Target, an NleG family type III secretion effector from Escherichia coli: RSTSKTPSYTKSVSWQHHPQSQESIQDKISQCKFPVSSGNFQCPPESIQCPITLERPEEGVFVKNSDSSAVCTLFDVDALSRVVNDGSVHPLTRAPITPSMIVKPEECKYDPARGSFIIKDS

Starting nanobody, numbered sequentially along the chain: EVQLVESGGGLVQPGGSLRLSCAASGFTISDYFSSWVRQAPGKGLEWIGRIFYGGTTLYNPSLKSLVTISRDNSKNTLYLQMNSLRAEDTATYYCATIGFDDDDELKSYWGQGTTVTVSS

Structure prediction before any mutation:
């Protein structure tokens, strides 16, 4: 026994083009960005500067050095969007940026021995 | 050995133009995030601009209309074009790269600088 259903139909294009890898990175940036203040971390003030703008971001986001690295870097969100539009190559490591490299501030802590941020052990 | 060597500085009259070069050796310049920075006498460092791996540029807004950064990968060289120079543009000009090494340690490399004097 068949059920009646109206096909919606339609025009020639059945799917819409979208640049999925860049959208996934931008989605992670939106999910992981946060307002930066001097009290967020126990670190020297220069450690919360974006290496692209040399300023503390109003909104920042942490990006791991690579998928396998525990080291992460704070970027200004607008500056990181330029990195994504330039081809999504990490400015400091040359690694391709993947969505999993973009992490929330709660996952990171400052390591004074390294002088950099790292992913917390869990 | 990694080296950055700036050249093209000198004495120039106000309103003039100058093109500075930064020759890289020991590494491929297009593989690194590169910058031009300057320091006027008695002043702190002032960034001029950055060039990303894909060739996109970002400039200090106060200098944006006066400068152009370009890269010639076949010569492994970064350039800074400066126009409409004024006395306040007198400075030592440096190129620099910054990045993490294989041990995830942040490193920076700077040239020795080239001096530009704008005077009549």
């Amino acid at each position: 026994r068949s059920t009646s259903k109206t096909p919606s139909y339609t025009k020639s294009v059945s799917w819409q083009h979208h640049p999925q890898s860049q959208e996934s990175i931008q989605d992670k940036i939106s999910q992981c960005k946060f307002p930066v203040s001097s009290g967020n971390f126990q670190c020297p003030p220069e450690s919360i500067q974006c290496p692209i703008t040399l300023e503390r971001p109003e909104e920042g986001v942490f990006v791991k050095n690579s998928d396998s690295s525990a080291v992460c870097t704070l970027f200004d969100v607008d500056a990181l969007s330029r990195v994504v539009n330039d081809g999504s190559v990490h400015p400091l490591t040359r690694a391709p940026i993947t969505p999993s490299m973009i992490v929330k501030p709660e996952e990171c802590k400052y390591d004074p021995a390294r002088g950099s941020f790292i992913i917390k052990d869990s | 050995e990694v080296q950055l060597v700036e050249s093209g500085g000198g004495l120039v009259q106000p309103g003039g133009s100058l093109r500075l070069s930064c020759a890289a050796s020991g590494f491929t310049i297009s593989d690194y995030f590169s910058s031009w920075v300057r320091q006027a006498p008695g002043k702190g460092l002032e960034w001029i601009g950055r060039i990303f791996y894909g060739g996109t540029t970002l400039y200090n807004p106060s200098l944006k209309s006066l400068v152009t950064i370009s890269r010639d990968n076949s010569k492994n060289t970064l350039y800074l074009q400066m126009n409409s120079l004024r006395a306040e543009d007198t400075a030592t000009y440096y190129c620099a790269t910054i990045g993490f090494d294989d041990d995830d340690e942040l490193k920076s490399y700077w040239g020795q600088g080239t001096t530009v004097t704008v005077s009549s």

The structures and binding effects we will discuss may be plausible, but all were computed rather than measured.

## Y53F+I98W

With the starting nanobody as our reference, Y53F+I98W gave weaker predicted binding. In CDR2, Y53 had rested against target V89, P91 and R94 and hydrogen-bonded to the backbone of H90 and P91. Phenylalanine, lacking the hydroxyl, kept only the packing on P91 and R94. In CDR3, I98 had leaned on target L92, whereas tryptophan found no steady partner. Either loss could have mattered.

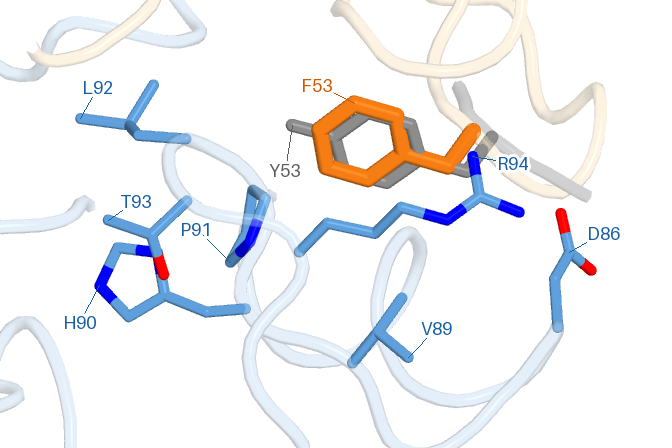
Y53F beside target V89, H90, P91 and R94, with the old side chain gray, the new one orange and the target's residues blue. Dashes in these pictures mark polar contacts in a single prediction; the discussion ignores those that don't recur across predictions.

## Y53F+F100I

Y53F+F100I also weakened predicted binding. In the reference, CDR3's F100 lay against target N65, L92 and T93 and shared a backbone hydrogen bond with L92. Isoleucine branches close to the backbone and may have fitted poorly, but the variant could not be placed reliably, so its contacts were unknown.

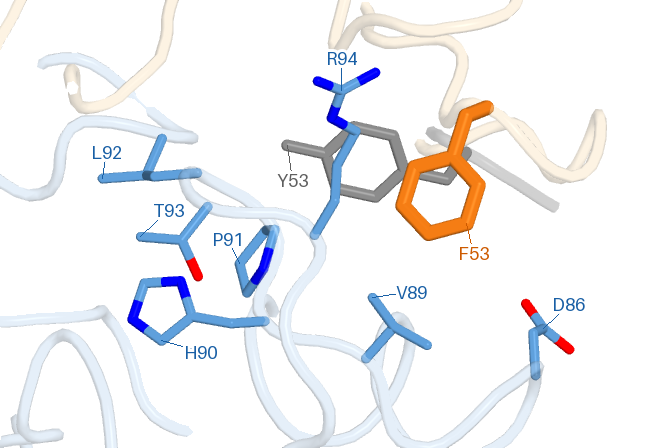
Y53F with target D86 and the stretch from V89 to R94.

## Y53F+G99R

For Y53F+G99R, predicted binding was about the same, and the reference stayed. Binder F53 touched target V89 and R94 without tyrosine's hydrogen bonds. Arginine at CDR3 position 99, like glycine before it, only grazed target L92. So those hydrogen bonds may have been dispensable, unless the two mutations offset each other.

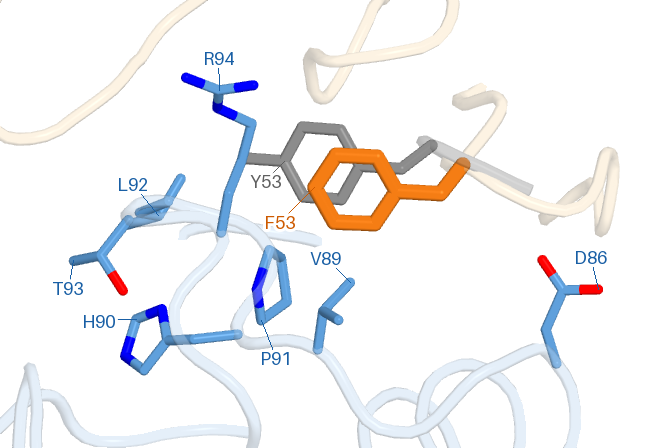
Y53F near target V89, P91 and R94.

## G54Y+L106D

G54Y+L106D made predicted binding much weaker. CDR2's G54 had hydrogen-bonded through its backbone to target D86, while CDR3's L106 just brushed target L92. No dependable pose emerged. We might suspect a ring crowding the glycine's site, or a charge beside a hydrophobic patch, but this pair could not separate them.

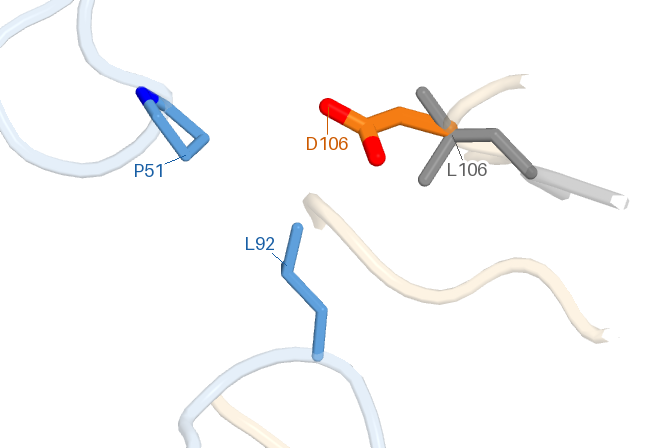
L106D near target P51 and L92, with the variant laid onto the reference pose.

## Y53F+F100V

With Y53F+F100V, predicted binding came out weaker, and the nanobody's placement was uncertain. Valine is short and, like isoleucine, branches at its first side-chain carbon. It may have been unable to cover target N65, L92 and T93 as F100 had, although the accompanying Y53F could have contributed.

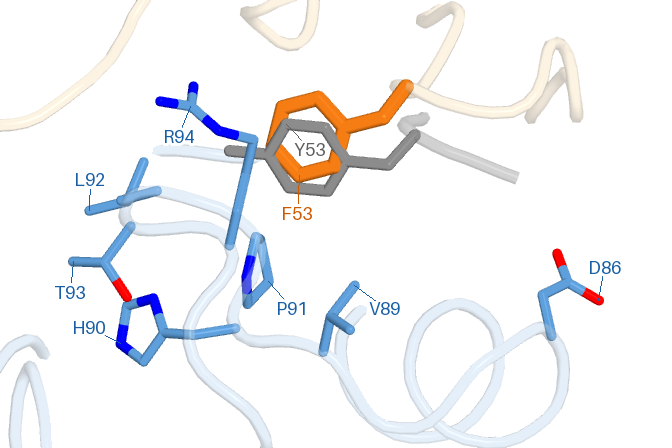
Y53F alongside target residues V89 through R94.

## F52Y+F100W

The variant F52Y+F100W was predicted to bind much more weakly. CDR2's F52 had nestled among target I52 and the helix residues R82, V83 and D86, while F100 covered the patch around target L92. Both rings gained bulk and a polar group, perhaps more than one site or both could accept. Without a trustworthy pose, that remained a guess.

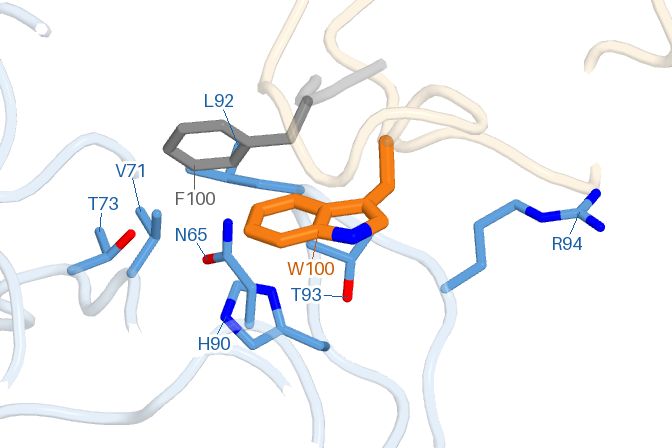
F100W near target N65, L92 and T93, with the variant superimposed on the reference pose.

## Y53F+T56S

Y53F+T56S left predicted binding essentially unchanged and was not kept. Binder F53 retained the packing on target V89, P91 and R94. In CDR2, serine preserved threonine's side-chain hydrogen bond to target D86, though not its backbone bond or packing. Notice that the ring at 53 and the hydroxyl at 56 survived, which may have been enough.

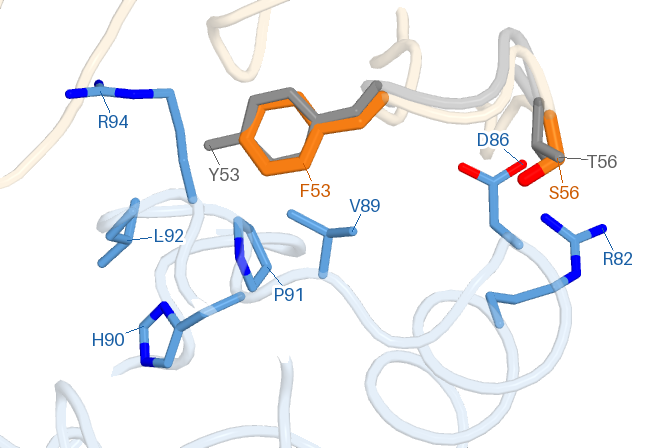
Y53F+T56S with target D86, V89, P91 and R94.

## R50K+G54L

Next came R50K+G54L, and predicted binding was weaker. Lysine at CDR2 position 50 kept arginine's hydrogen bond to the target I52 backbone, while its packing moved from target L54 to I52. The binder's new leucine held no lasting contact, so glycine's bond to target D86 was gone. Binder F52 and T56 also lost contacts with D86, suggesting that CDR2 had loosened from the helix.

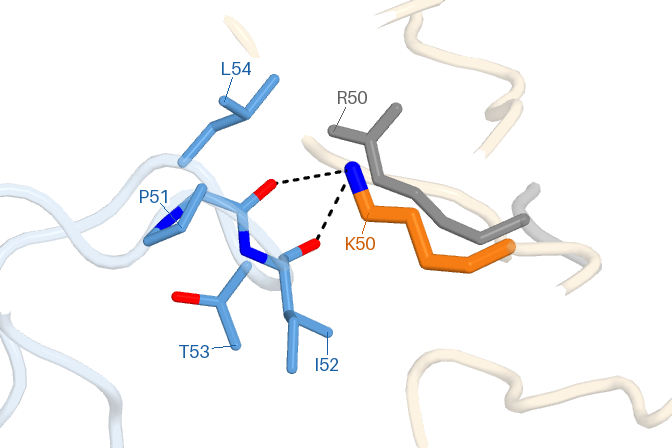
R50K beside target P51, I52, T53 and L54.

## D31N+F33L

In CDR1, D31N+F33L made little difference to predicted binding, so the reference stood. D31's salt bridge to target R94 became a hydrogen bond from neutral asparagine. F33 had pressed against target I52 and P91, whereas leucine scarcely reached P91 and L92. Apparently neither the charge nor the ring was essential here.

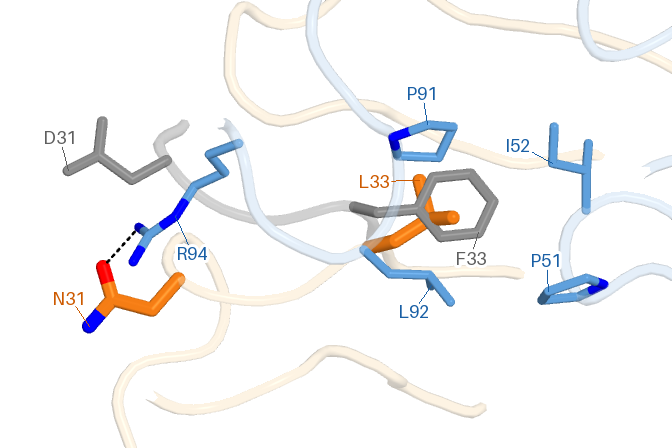
D31N+F33L with target I52, P91, L92 and R94.

## F52R+G54H

F52R+G54H led to much weaker predicted binding and no reliable pose. Arginine replaced a binder ring that had sat on hydrophobic target I52 and V83, and it would have brought a positive charge near target R82. That seemed a poor match, though histidine could also have disturbed the backbone bond from binder position 54 to target D86.

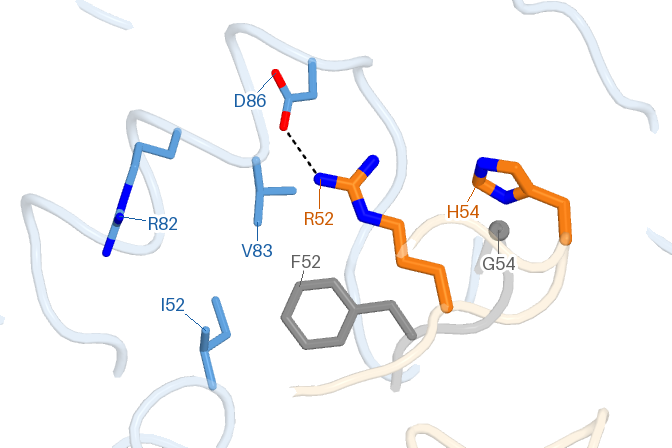
F52R+G54H against target I52, R82, V83 and D86.

## G54Q+I98L

With G54Q+I98L, predicted binding held roughly level, and neither mutation was carried forward. Glutamine exchanged glycine's bond to target D86 for packing on target V89, while leucine preserved I98's contact with target L92. So binder position 54 did not strictly require glycine, perhaps because a flexible polar side chain could find another partner.

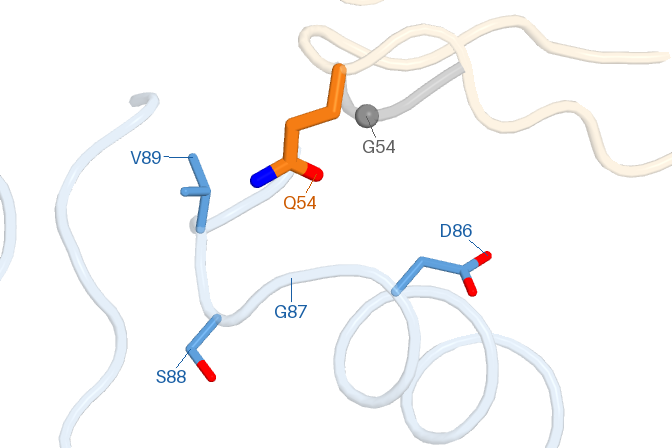
G54Q beside target D86, G87, S88 and V89.

## Y53N+L106I

Y53N+L106I weakened predicted binding sharply, leaving the pose unresolved. Binder L106 had hardly met target L92, but Y53 had spread across target V89, P91 and R94. Since phenylalanine had sometimes been tolerated there, losing the ring was a plausible cause, though L106I could not be excluded.

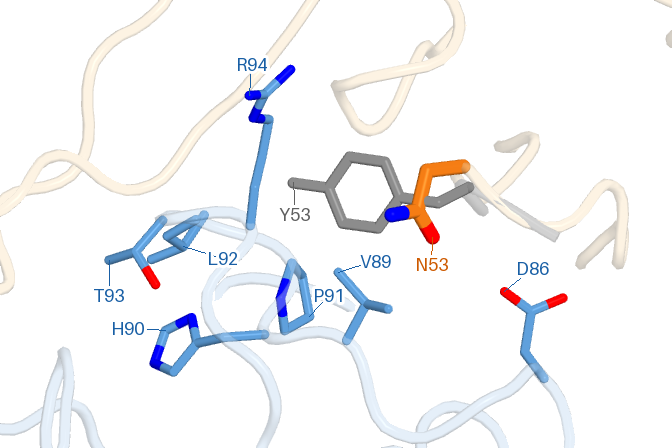
Y53N near target V89, P91 and R94, with the variant overlaid on the reference pose.

## G55L+G99D

Replacing two glycines, G55L+G99D gave weaker predicted binding and no convincing placement. CDR2's G55 had only skimmed target D86, as CDR3's G99 had target L92, so the contacts did not explain the result. A change in loop shape was one possibility.

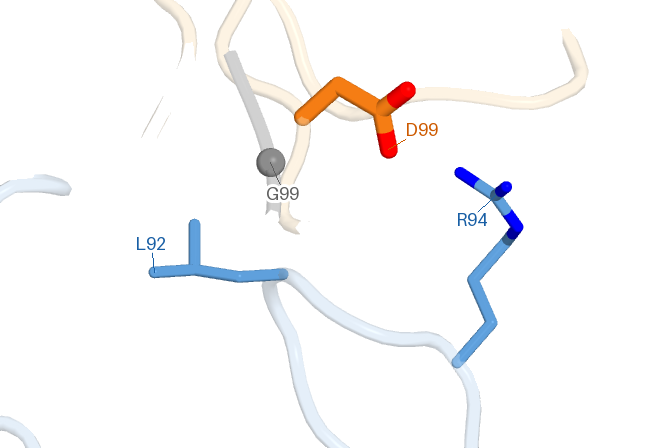
G99D near target L92 and R94.

## I98T+L106I

For I98T+L106I, predicted binding was again weaker. Both CDR3 residues had faced target L92, with I98 making the real contact. Smaller, more polar threonine may have suited that leucine poorly, but the pose was uncertain, and L106I might equally have been responsible.

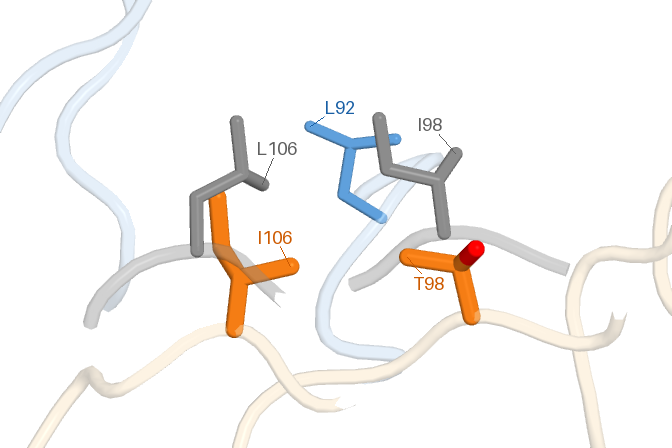
I98T+L106I around target L92.

## F33M+D104E

F33M+D104E strengthened predicted binding and became the new reference. In CDR1, methionine kept phenylalanine's contact with target P91 but let go of I52. In CDR3, the longer glutamate retained the hydrogen bonds to target N65 and S69 and the packing on V71, losing a backbone bond to R114.

Elsewhere, binder F52 gained target P91 and binder L106 settled onto target L92, while CDR2 gave up some contacts with target R82 and D86. Perhaps the more flexible side chains allowed better seating on the hydrophobic loop, but neither mutation could be credited alone.

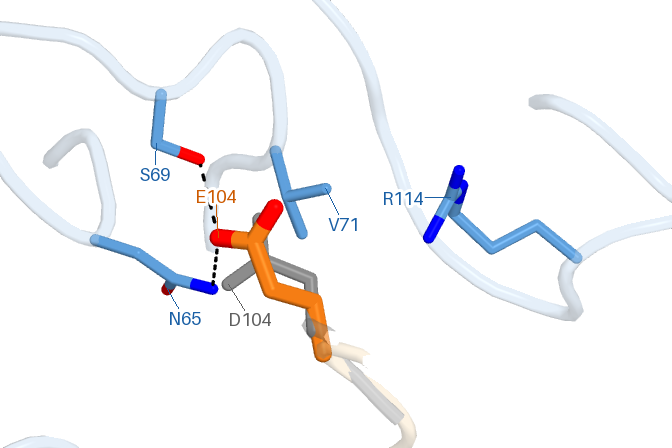
D104E with target N65, S69, V71 and R114.

## Y53F+I98Y

On this new reference, Y53F+I98Y produced much weaker predicted binding. Binder Y53 had contacted target V89 and R94, and phenylalanine kept only R94. Tyrosine at 98 still touched target L92, but binder F100 lost its backbone hydrogen bond to that residue. The bulky ring may have displaced CDR3, which would fit the earlier result with tryptophan at 98.

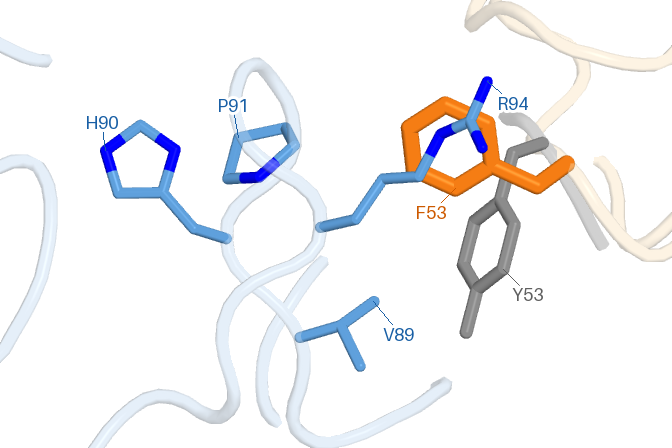
Y53F beside target V89, H90, P91 and R94.

## R50S+F100L

With R50S+F100L, predicted binding was much stronger, and both mutations joined the reference. Binder R50 had rested on target I52 and hydrogen-bonded to the backbone of P51 and I52. Serine kept just the I52 bond. But look at the neighbors: binder S35 and framework W47 now bonded to that same backbone, and binder M33 reached target P51. Removing the long arginine may have let this target loop come closer.

Meanwhile, binder L100 kept phenylalanine's packing on target N65 and L92, giving up V71, T93 and the backbone bond. How much each mutation contributed remained open.

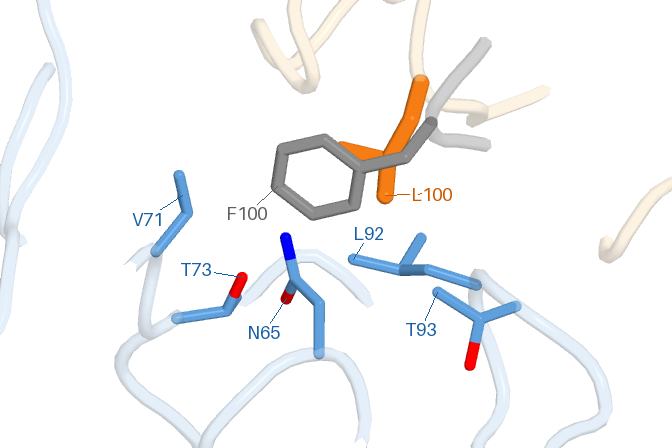
F100L among target N65, V71, L92 and T93.

## E104L+L106V

E104L+L106V made predicted binding much weaker than for that reference. Leucine could not reproduce E104's side-chain hydrogen bonds to target N65 and S69, and it made only a backbone bond to N65. The shorter valine at 106 touched target T73 instead of P51 and L92. A polar anchor and a hydrophobic contact disappeared together, and both may have mattered.

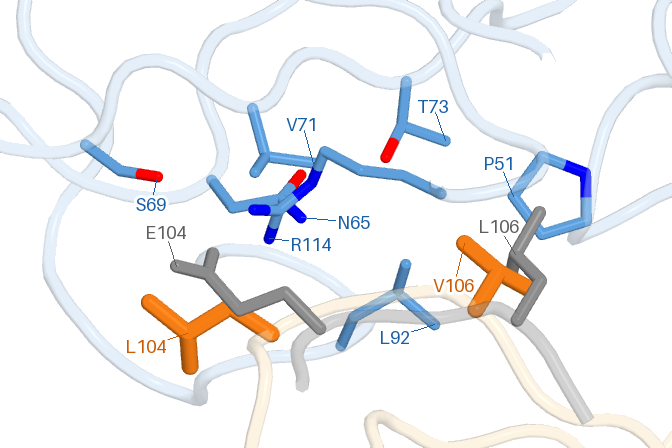
E104L+L106V with target P51, N65, S69, T73 and L92.

## The resulting design

The best design overall carried F33M+R50S+F100L+D104E, with a confidently modelled interface and much stronger predicted binding than the start.

Its sequence: EVQLVESGGGLVQPGGSLRLSCAASGFTISDYMSSWVRQAPGKGLEWIGSIFYGGTTLYNPSLKSLVTISRDNSKNTLYLQMNSLRAEDTATYYCATIGLDDDEELKSYWGQGTTVTVSS

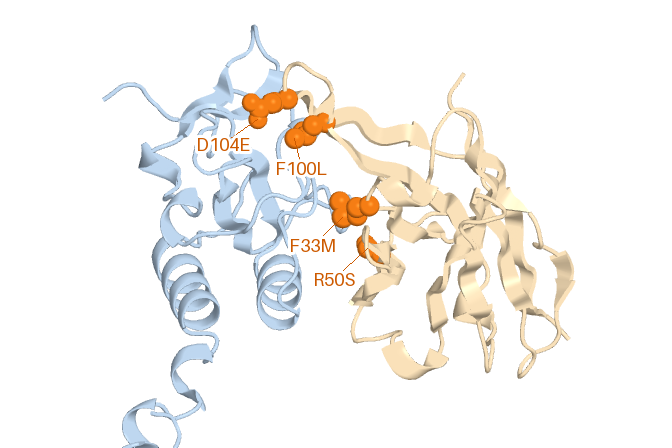
The whole final complex, with the target pale blue, the binder pale orange and the side chains of F33M+R50S+F100L+D104E as orange spheres.

So what did this target want? The predictions favored hydrophobic cover for two target loops, P51 to L54 and V89 to L92. On the binder, that meant phenylalanine at 52, an aromatic ring at 53, methionine at 33, isoleucine or leucine at 98, and leucines at 100 and 106. Framework V37, W47 and W110 extended that surface.

Around it, they favored well-placed polar groups: a small serine at 50, joining S35 and W47 on the target I52 backbone, glutamate at 104 for target N65 and S69, and aspartate or asparagine at 31 for target R94.

As for what to avoid, the disfavored variants carried aromatics or threonine at binder position 98, isoleucine, valine or tryptophan at 100, arginine or tyrosine at 52, or rings or leucine at 54. Others removed the ring at 53, the carboxylate at 104 or the leucine at 106. Every mutation came with a partner, so these predicted preferences were firmest for the pairs actually tried.